# Tuning a helical minibinder against a DUF1877 protein

The surface covered by the binder lay on a DUF1877 domain-containing protein from Actinokineospora, whose sequence here may represent a single domain. It combined helices, strands and glycine-rich loops, mixing aromatic side chains with charged groups and exposed backbone.

Target sequence: MGMIGHYVRLPAPDVDRARSDRGWVLGLFHDPAYADRVLDTDKAWHGVQFLLERSGAPVDPVFGGAELAGPPGTAPEEAVLEFPPTRVAAIAAHLSATPFDLLAAHFDPAELTGAGVYPMIWEDPEEDLAYLGGAYRGLVELFTAAAAGGDTVLLWIS

Starting binder sequence: SKFEKIFKQAEGLSEKEKKAYKFLGDLLENNPDKAAEKLEEYFKKNPSEDFQYYYRKLFTEYRIQQ

Folding the sequences together gives this model.
Amino acid sequence: MGMIGHYVRLPAPDVDRARSDRGWVLGLFHDPAYADRVLDTDKAWHGVQFLLERSGAPVDPVFGGAELAGPPGTAPEEAVLEFPPTRVAAIAAHLSATPFDLLAAHFDPAELTGAGVYPMIWEDPEEDLAYLGGAYRGLVELFTAAAAGGDTVLLWIS
Amino acid sequence: SKFEKIFKQAEGLSEKEKKAYKFLGDLLENNPDKAAEKLEEYFKKNPSEDFQYYYRKLFTEYRIQQ
Repeated sequence: MGMIGHYVRLPAPDVDRARSDRGWVLGLFHDPAYADRVLDTDKAWHGVQFLLERSGAPVDPVFGGAELAGPPGTAPEEAVLEFPPTRVAAIAAHLSATPFDLLAAHFDPAELTGAGVYPMIWEDPEEDLAYLGGAYRGLVELFTAAAAGGDTVLLWIS
Repeated sequence: SKFEKIFKQAEGLSEKEKKAYKFLGDLLENNPDKAAEKLEEYFKKNPSEDFQYYYRKLFTEYRIQQ
């Protein structure tokens, strides 16, 4: 059972629909019209967030969003987080200025395991850093493209 | 508490928010269905962005431990 971090960048005209139709949002990950707007971080989102936090980053591309309004009774694990364009721009500026090597300097398998960083299997630094680095590059690309377009970014973990 | 590390990170919350946060954390450990109800009640009051931030961390930790 996995907790996969799903990101999508939406142009401004799409945001109102996203707020009124969660089924449409969740379907975007498989919509060919949005293929260049989605990012699958797999399970790496938590490790990347942890390293950003340990580096003293002033932004958080995982927990730094706001809950997108949903239908009554929406369970918290079904929440979609919204990063509005101003927050997207701040995240993009920090990520593009922060090479992964600066984050990698904070990688300590025992510390990640002790902090309960998902998926909690941090045994091979070379493999783990390559895994986190790939996801980080994807996040930099997603957020910089979103900032350039004035997009909103949505995130859900499922 | 399973959530002690996250509670320590939430020192910037108001005292009222800290009490709510700790109450929700204890409730998640002992009665998660009730925690979901209380969370809905709290969000109707429009909690601060900081409270929402730390709540997302708390709930994520809970999901990981399941």

All structures and effects on binding described here came from computation, not from experiment.

The binder had 66 residues in four helices and met the target mainly through helix 4. Each candidate was made from the best design so far, called the template, and compared with it. All replacements were in the binder.

## Candidate 1

With p.Phe43Ile + p.Tyr55Phe + p.Arg56Met + p.Lys57Arg, the design was predicted to bind far more weakly. It could not be placed reliably on the target. Binder Arg56 had hydrogen-bonded to the backbone of target Phe63 and Gly65, and binder Lys57 had formed a salt bridge with target Glu53. Methionine cannot donate such hydrogen bonds, a plausible cause, although four simultaneous changes left the blame uncertain.

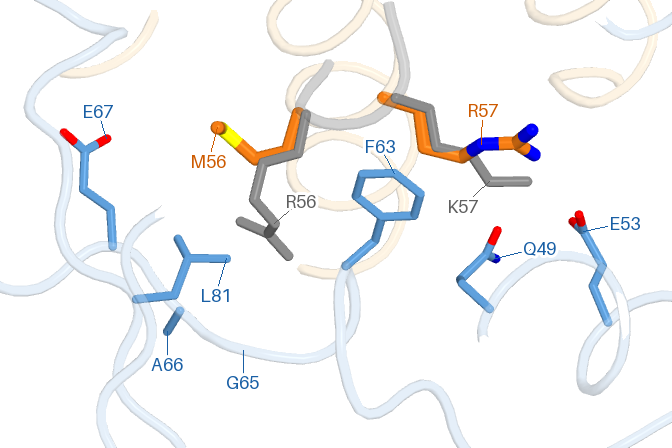
Replacements p.Arg56Met + p.Lys57Arg, laid onto the template's pose near target Glu53, Phe63 and Gly65, with old side chains gray, new ones orange and target residues blue. The close-ups each come from a single predicted structure, whose polar contacts are dashed; a bond that most other predictions lack is treated as absent in the text.

## Candidate 2

The combination p.Gln9His + p.Glu49Asp + p.Tyr55Pro + p.Glu61Gln was predicted to impair binding severely. No dependable pose emerged. Binder Tyr55 had made no lasting target contact, but proline there could have disrupted helix 4. Shortening binder Glu49 might also have broken its salt bridge with target Arg87.

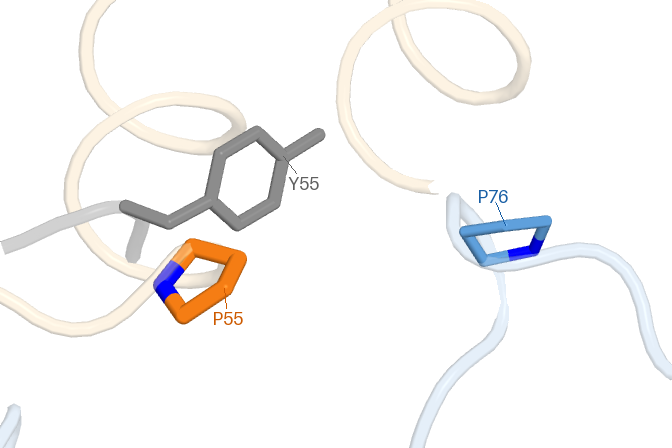
Replacement p.Tyr55Pro, shown with target Pro76.

## Candidate 3

The single replacement p.Tyr53Arg was predicted to weaken binding. On helix 4, binder Tyr53 had hydrogen-bonded to target Asp60 while resting against that residue, Phe63 and Gly64. With arginine, the binder's position became uncertain. Despite the nearby acid, a flexible positive side chain apparently could not substitute for a flat ring bearing a hydroxyl.

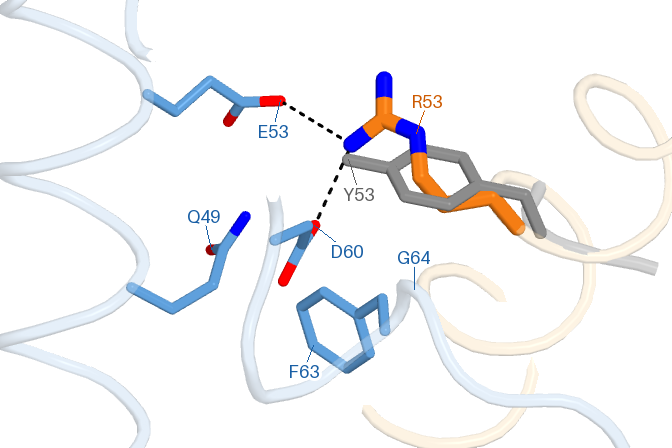
Replacement p.Tyr53Arg beside target Glu53, Asp60, Phe63 and Gly64.

## Candidate 4

Carrying p.Glu61Asp + p.Ile64Leu, this candidate was expected to be a weaker binder. The shorter Asp61 lost the binder's faint contact with target Ala115 and Gly116. Leu64, near the end of helix 4, kept target Met3 and Tyr118 but exchanged Met120 for Trp45. Either reduced reach or altered hydrophobic fit could have been responsible.

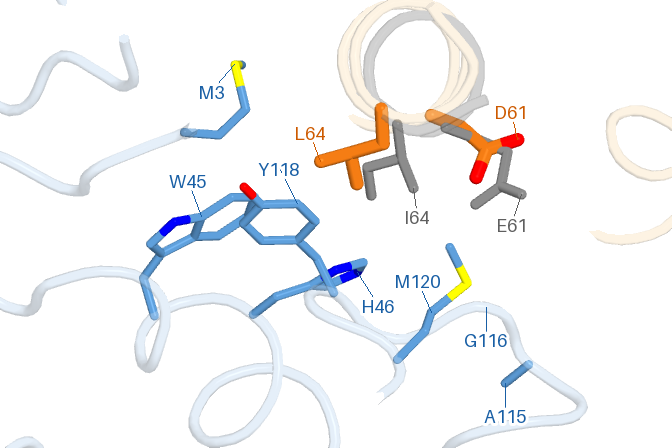
Replacements p.Glu61Asp + p.Ile64Leu among target Met3, Trp45, Gly116, Tyr118 and Met120.

## Candidate 5

On its own, p.Phe43Met was predicted to improve binding. Binder Phe43, in helix 3, had only grazed target Glu67, and methionine made no persistent target contact, so the contacts did not explain the gain. This candidate became the template.

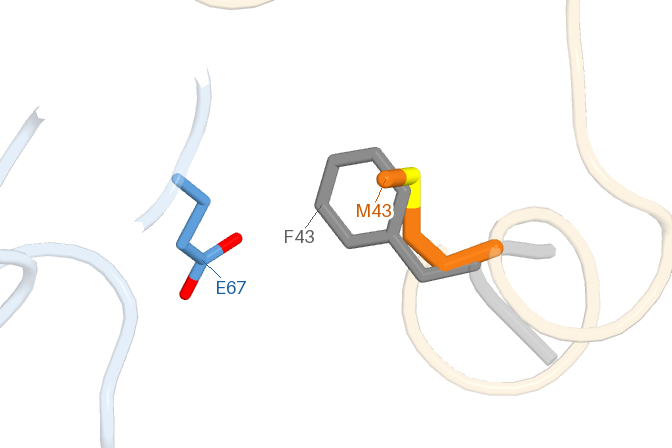
Replacement p.Phe43Met near target Glu67.

## Candidate 6

Replacement p.Glu61Gln left predicted binding about the same. Binder Glu61 had brushed target Ala115 and Gly116, whereas glutamine lay against Gly116 and hydrogen-bonded to its backbone. An amide can donate a hydrogen bond where a carboxylate cannot, but the added contact brought no clear benefit here, and the template was retained.

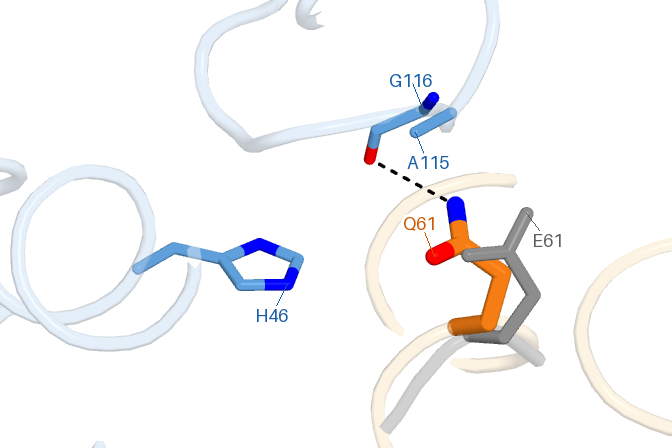
Replacement p.Glu61Gln beside target His46, Ala115 and Gly116.

## Candidate 7

The pair p.Gln9Arg + p.Gln66Lys was predicted to bind much worse. No convincing complex was obtained. Binder Gln9, in helix 1, had lightly touched target Glu53, and the terminal Gln66 had no regular partner. Arginine might have seemed suited to that acid, and these sparse contacts did not account for so large a loss.

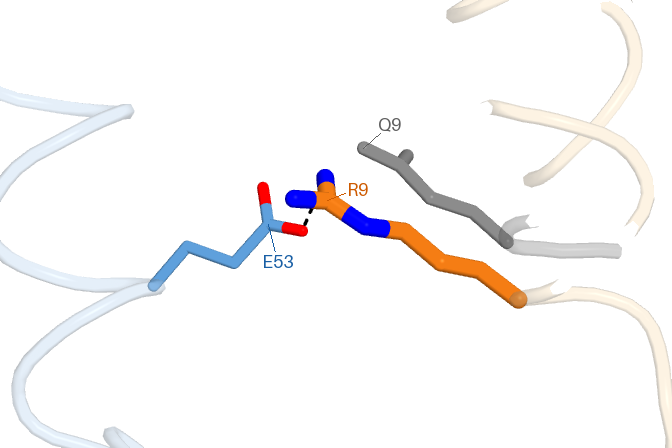
Replacement p.Gln9Arg near target Glu53.

## Candidate 8

With p.Lys5Phe + p.Ser14Pro, the design was predicted to bind more tightly. In helix 1, binder Lys5 gave up a hydrogen bond to the backbone of target Gly114, and the new ring settled against target Ala115. Binder Glu61 also came to rest on target Gly116. Nonpolar packing plausibly helped, although Pro14, in a loop without target contacts, could have contributed by stiffening the binder. Both replacements were carried forward.

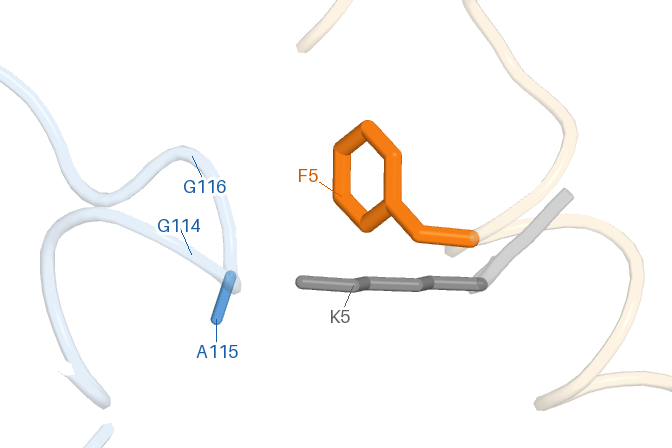
Replacement p.Lys5Phe alongside target Gly114, Ala115 and Gly116.

## Candidate 9

Together, p.Lys57Thr + p.Arg63Tyr were predicted to weaken binding sharply. The candidate had no trustworthy pose. Binder Lys57 had paired with target Glu53 and leaned on target Phe63; binder Arg63 had lain against target Met3 and Glu77 and hydrogen-bonded to the backbone of Ile157. Removing both long, positive side chains probably took away important anchors, though their shares could not be separated.

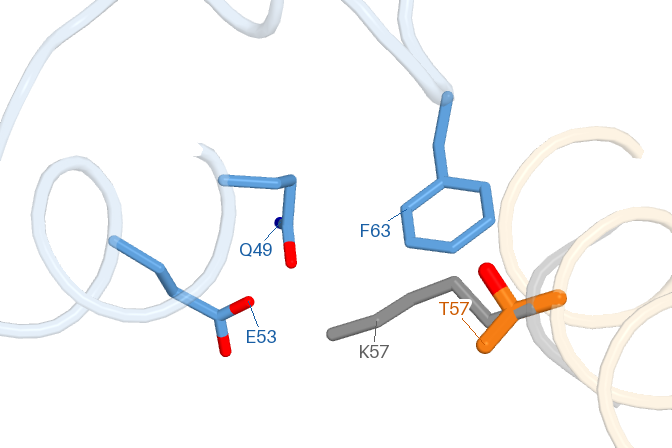
Replacement p.Lys57Thr, laid onto the template's pose near target Gln49, Glu53 and Phe63.

## Candidate 10

Predicted binding was essentially unchanged by p.Leu39Ile + p.Asp50Ala. Neither position, in binder helices 3 and 4 respectively, held a consistent target contact before or after, which fitted the neutral result. The replacements were not kept.

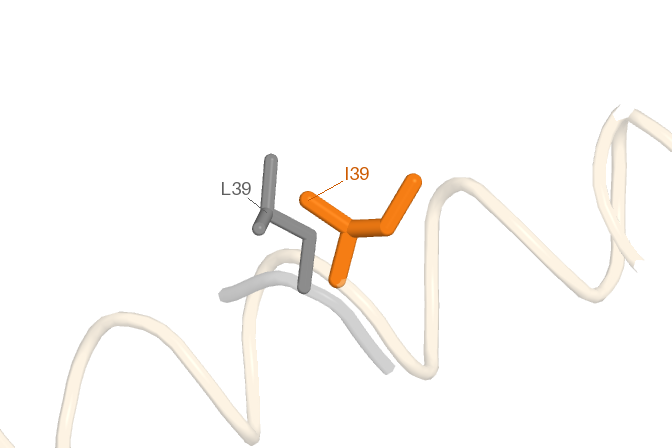
Replacement p.Leu39Ile, with no target residue close enough to be drawn.

## Candidate 11

The candidate with p.Glu49Ala + p.Glu61Asp was predicted to bind worse. Binder Glu49, by then only skimming target Arg87, lost that contact as alanine, and Asp61 no longer reached target Gly116. A new hydrogen bond from binder Gln9 to target Glu53 did not compensate. As in candidate 4, aspartate seemed too short for position 61, but it was again not tested alone.

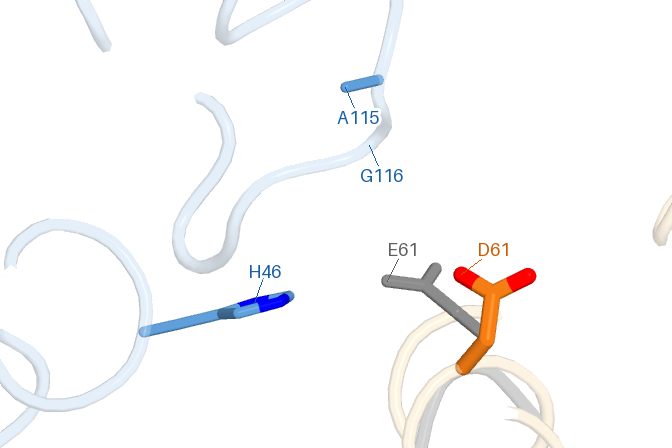
Replacement p.Glu61Asp near target His46, Ala115 and Gly116.

## Candidate 12

Combining p.Leu39Ile + p.Glu61Gln was predicted to strengthen binding. Binder Gln61 kept the packing against target Gly116 and added a hydrogen bond to its backbone, while Ile39 had no target partner. The hydrogen bond was the visible gain, yet each replacement had already appeared in a neutral candidate. The benefit may therefore have depended on their pairing or on the changes adopted in candidate 8. This became the template.

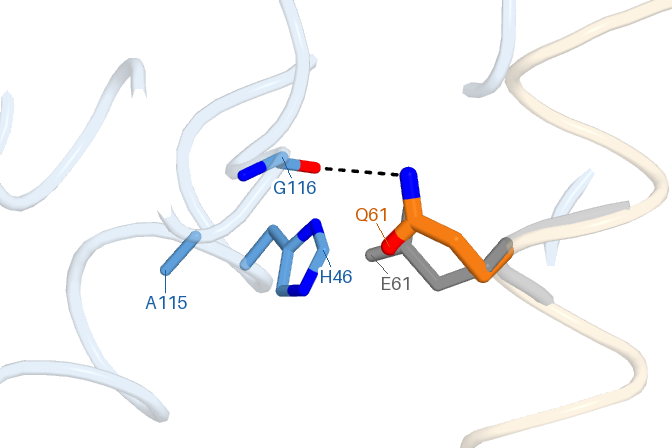
Replacement p.Glu61Gln with target His46, Ala115 and Gly116.

## Candidate 13

Bearing p.Glu49Asp + p.Arg56Trp + p.Gln61Asp + p.Arg63Leu, the design was expected to be a far weaker binder. Its placement on the target was unresolved. Binder Arg56, Gln61 and Arg63 had all hydrogen-bonded to target backbone, at Phe63 and Gly65, at Gly116 and at Ile157, respectively. A bulky ring, a short acid and a nonpolar side chain were unlikely to reproduce that network.

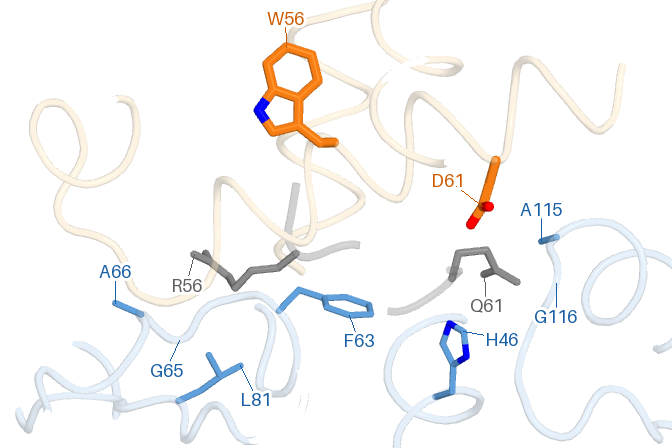
Replacements p.Arg56Trp + p.Gln61Asp, laid onto the template's pose near target Phe63, Gly65, Leu81 and Gly116.

## Candidate 14

The set p.Lys2Ile + p.Phe5Glu + p.Gln61Tyr + p.Gln66Arg was predicted to impair binding. Binder Glu5 lost the contact with target Ala115, which binder Ile2 picked up. Tyr61 left target Gly116 to stack against and hydrogen-bond with target His46, and Arg66 found no partner. Binder Ile64 also reached that histidine, and binder Gln9 bonded to target Glu53. These additions apparently did not make up for losing the ring at 5 and the amide at 61.

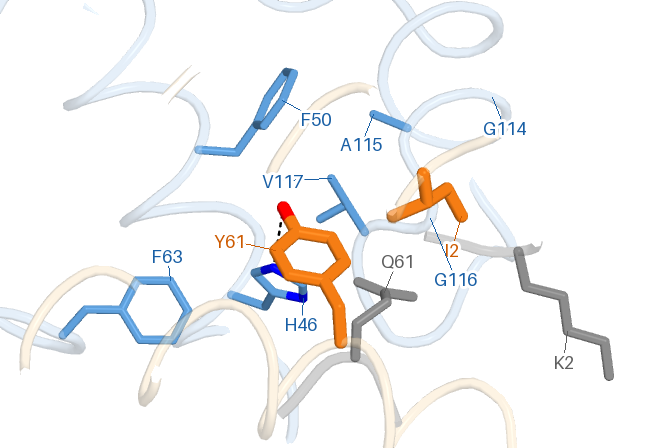
Replacements p.Lys2Ile + p.Gln61Tyr near target His46, Ala115 and Gly116.

## Candidate 15

With p.Gln61Arg + p.Arg63Lys, the candidate was predicted to bind much more weakly. Binder Arg61 hydrogen-bonded to the backbone of target Ala115 instead of Gly116. Lys63 retained target Met3 but lost Glu77 and the bond to Ile157. Elsewhere, binder Tyr53 slipped off target Gly64, and binder Ile64 gained target Trp45. Positive charge alone seemed insufficient at position 63, although the change at 61 may have shared the blame.

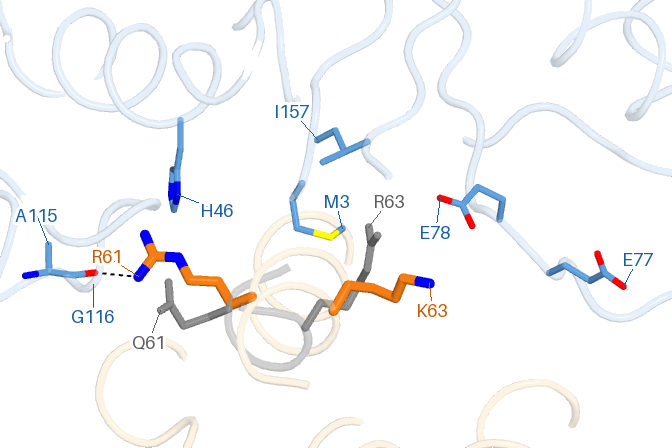
Replacements p.Gln61Arg + p.Arg63Lys among target Met3, Glu77, Ala115, Gly116 and Ile157.

## Candidate 16

The combination p.Ile6Val + p.Tyr21Leu + p.Phe23Glu + p.Phe59Tyr was predicted to bind better. Binder Tyr59 sat against target Pro76, as phenylalanine had, and the other three positions, in helices 1 and 2, made no sustained target contact. However, binder Phe5 now also met target Phe50, and binder Gln9 hydrogen-bonded to target Glu53. Changes within the binder may have seated helix 1 more favorably, though none could be credited individually. All four entered the template.

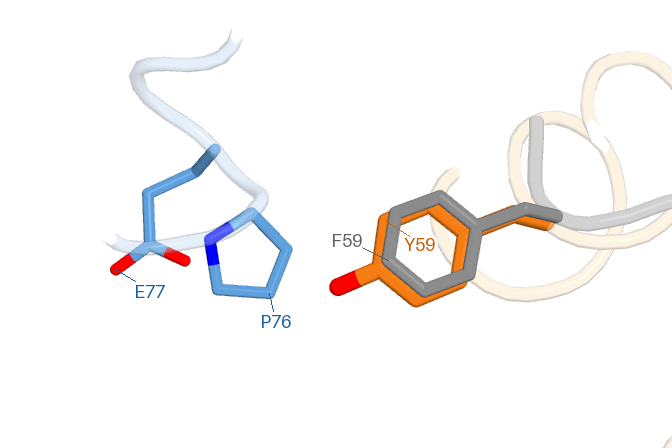
Replacement p.Phe59Tyr beside target Pro76 and Glu77.

## Candidate 17

Introducing p.Phe5Lys + p.Gln9Glu was predicted to weaken binding. Binder Lys5 formed a salt bridge with target Glu53 and kept target Ala115, but lost Phe50. Binder Glu9 put a negative charge beside that same Glu53, where glutamine had made a hydrogen bond. Binder Gln61 also detached from target Gly116. Repulsion and lost packing probably outweighed the new ion pair.

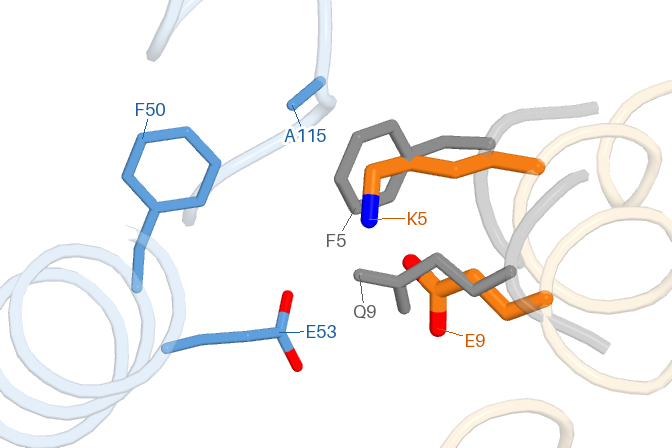
Replacements p.Phe5Lys + p.Gln9Glu near target Phe50, Glu53 and Ala115.

## Candidate 18

The design with p.Phe5Tyr + p.Tyr59Glu was predicted to bind about as well as the template, which stayed in place. Binder Tyr5 preserved the packing against target Phe50 and Ala115, whereas Glu59 scarcely reached target Pro76. Unless opposing effects cancelled, either aromatic ring suited position 5, and the contact from position 59 mattered little.

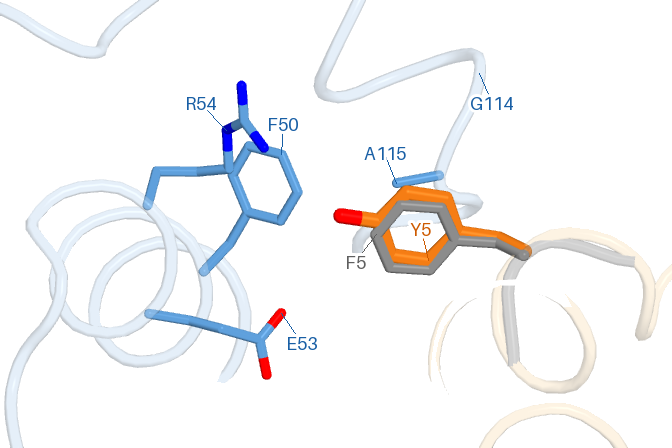
Replacement p.Phe5Tyr near target Phe50, Glu53 and Ala115.

## Candidate 19

The pair p.Glu49Gln + p.Arg56Asn was predicted to bind worse. Local contacts hardly changed: binder Gln49 still grazed target Arg87, and Asn56 kept the hydrogen bonds to the backbone of target Phe63 and Gly65 and the packing against Phe63 and Leu81. Farther away, binder Phe5 lost target Phe50 and Ala115, and binder Gln61 lost its bond to target Gly116. Keeping those bonds with the shorter asparagine may have shifted the whole binder.

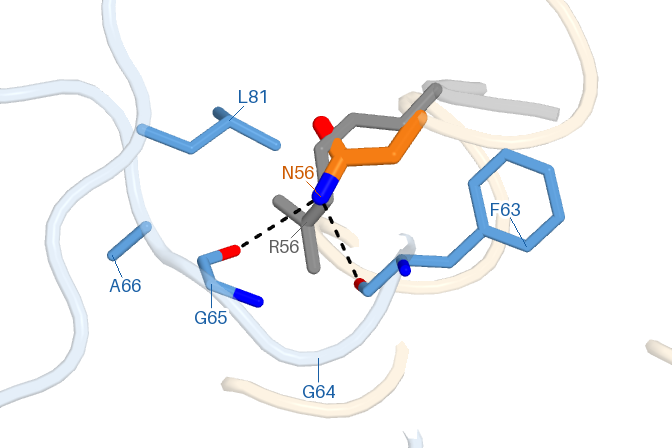
Replacement p.Arg56Asn among target Phe63, Gly64, Gly65 and Leu81.

## The resulting design

Candidate 16 was the best overall. It had a confidently modelled interface and was predicted to bind far better than the starting design. It carried p.Lys5Phe + p.Ile6Val + p.Ser14Pro + p.Tyr21Leu + p.Phe23Glu + p.Leu39Ile + p.Phe43Met + p.Phe59Tyr + p.Glu61Gln.

Final binder sequence: SKFEFVFKQAEGLPEKEKKALKELGDLLENNPDKAAEKIEEYMKKNPSEDFQYYYRKLYTQYRIQQ

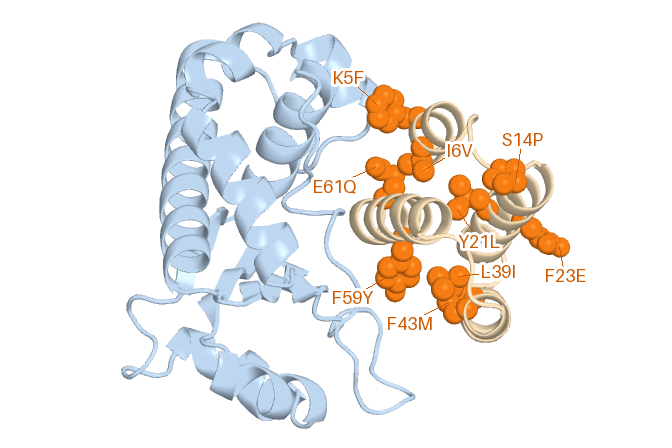
The whole final complex, with the target pale blue, the binder pale orange and side chains that differ from the start as orange spheres.

## What this target wanted from a binder

The predictions favored keeping the original core of helix 4. Binder Tyr53 supplied a ring against target Phe63 and Gly64 and hydrogen bonds to target Glu53 and Asp60. Binder Arg56 and Arg63 offered long donors to exposed target backbone, and Lys57 paired with target Glu53. Binder Thr60, never varied, fitted against target Trp45 and Phe63, while Ile64 provided hydrophobic contact with target Met3 and Tyr118.

Around that core, the predictions favored an aromatic ring at binder position 5 for target Phe50 and Ala115, with neutral amides at 9 for target Glu53 and at 61 for target Gly116. Position 59 appeared tolerant, and some gains involved positions with no direct contact.

They argued against arginine at binder position 53 and against replacing Arg56, Lys57 or Arg63, even with another positive residue. Also disfavored were proline within helix 4, charged residues at 5 or 9, and aspartate, tyrosine or arginine at 61. Apart from the result at position 53, these cautions rested on combined replacements and remained inferences.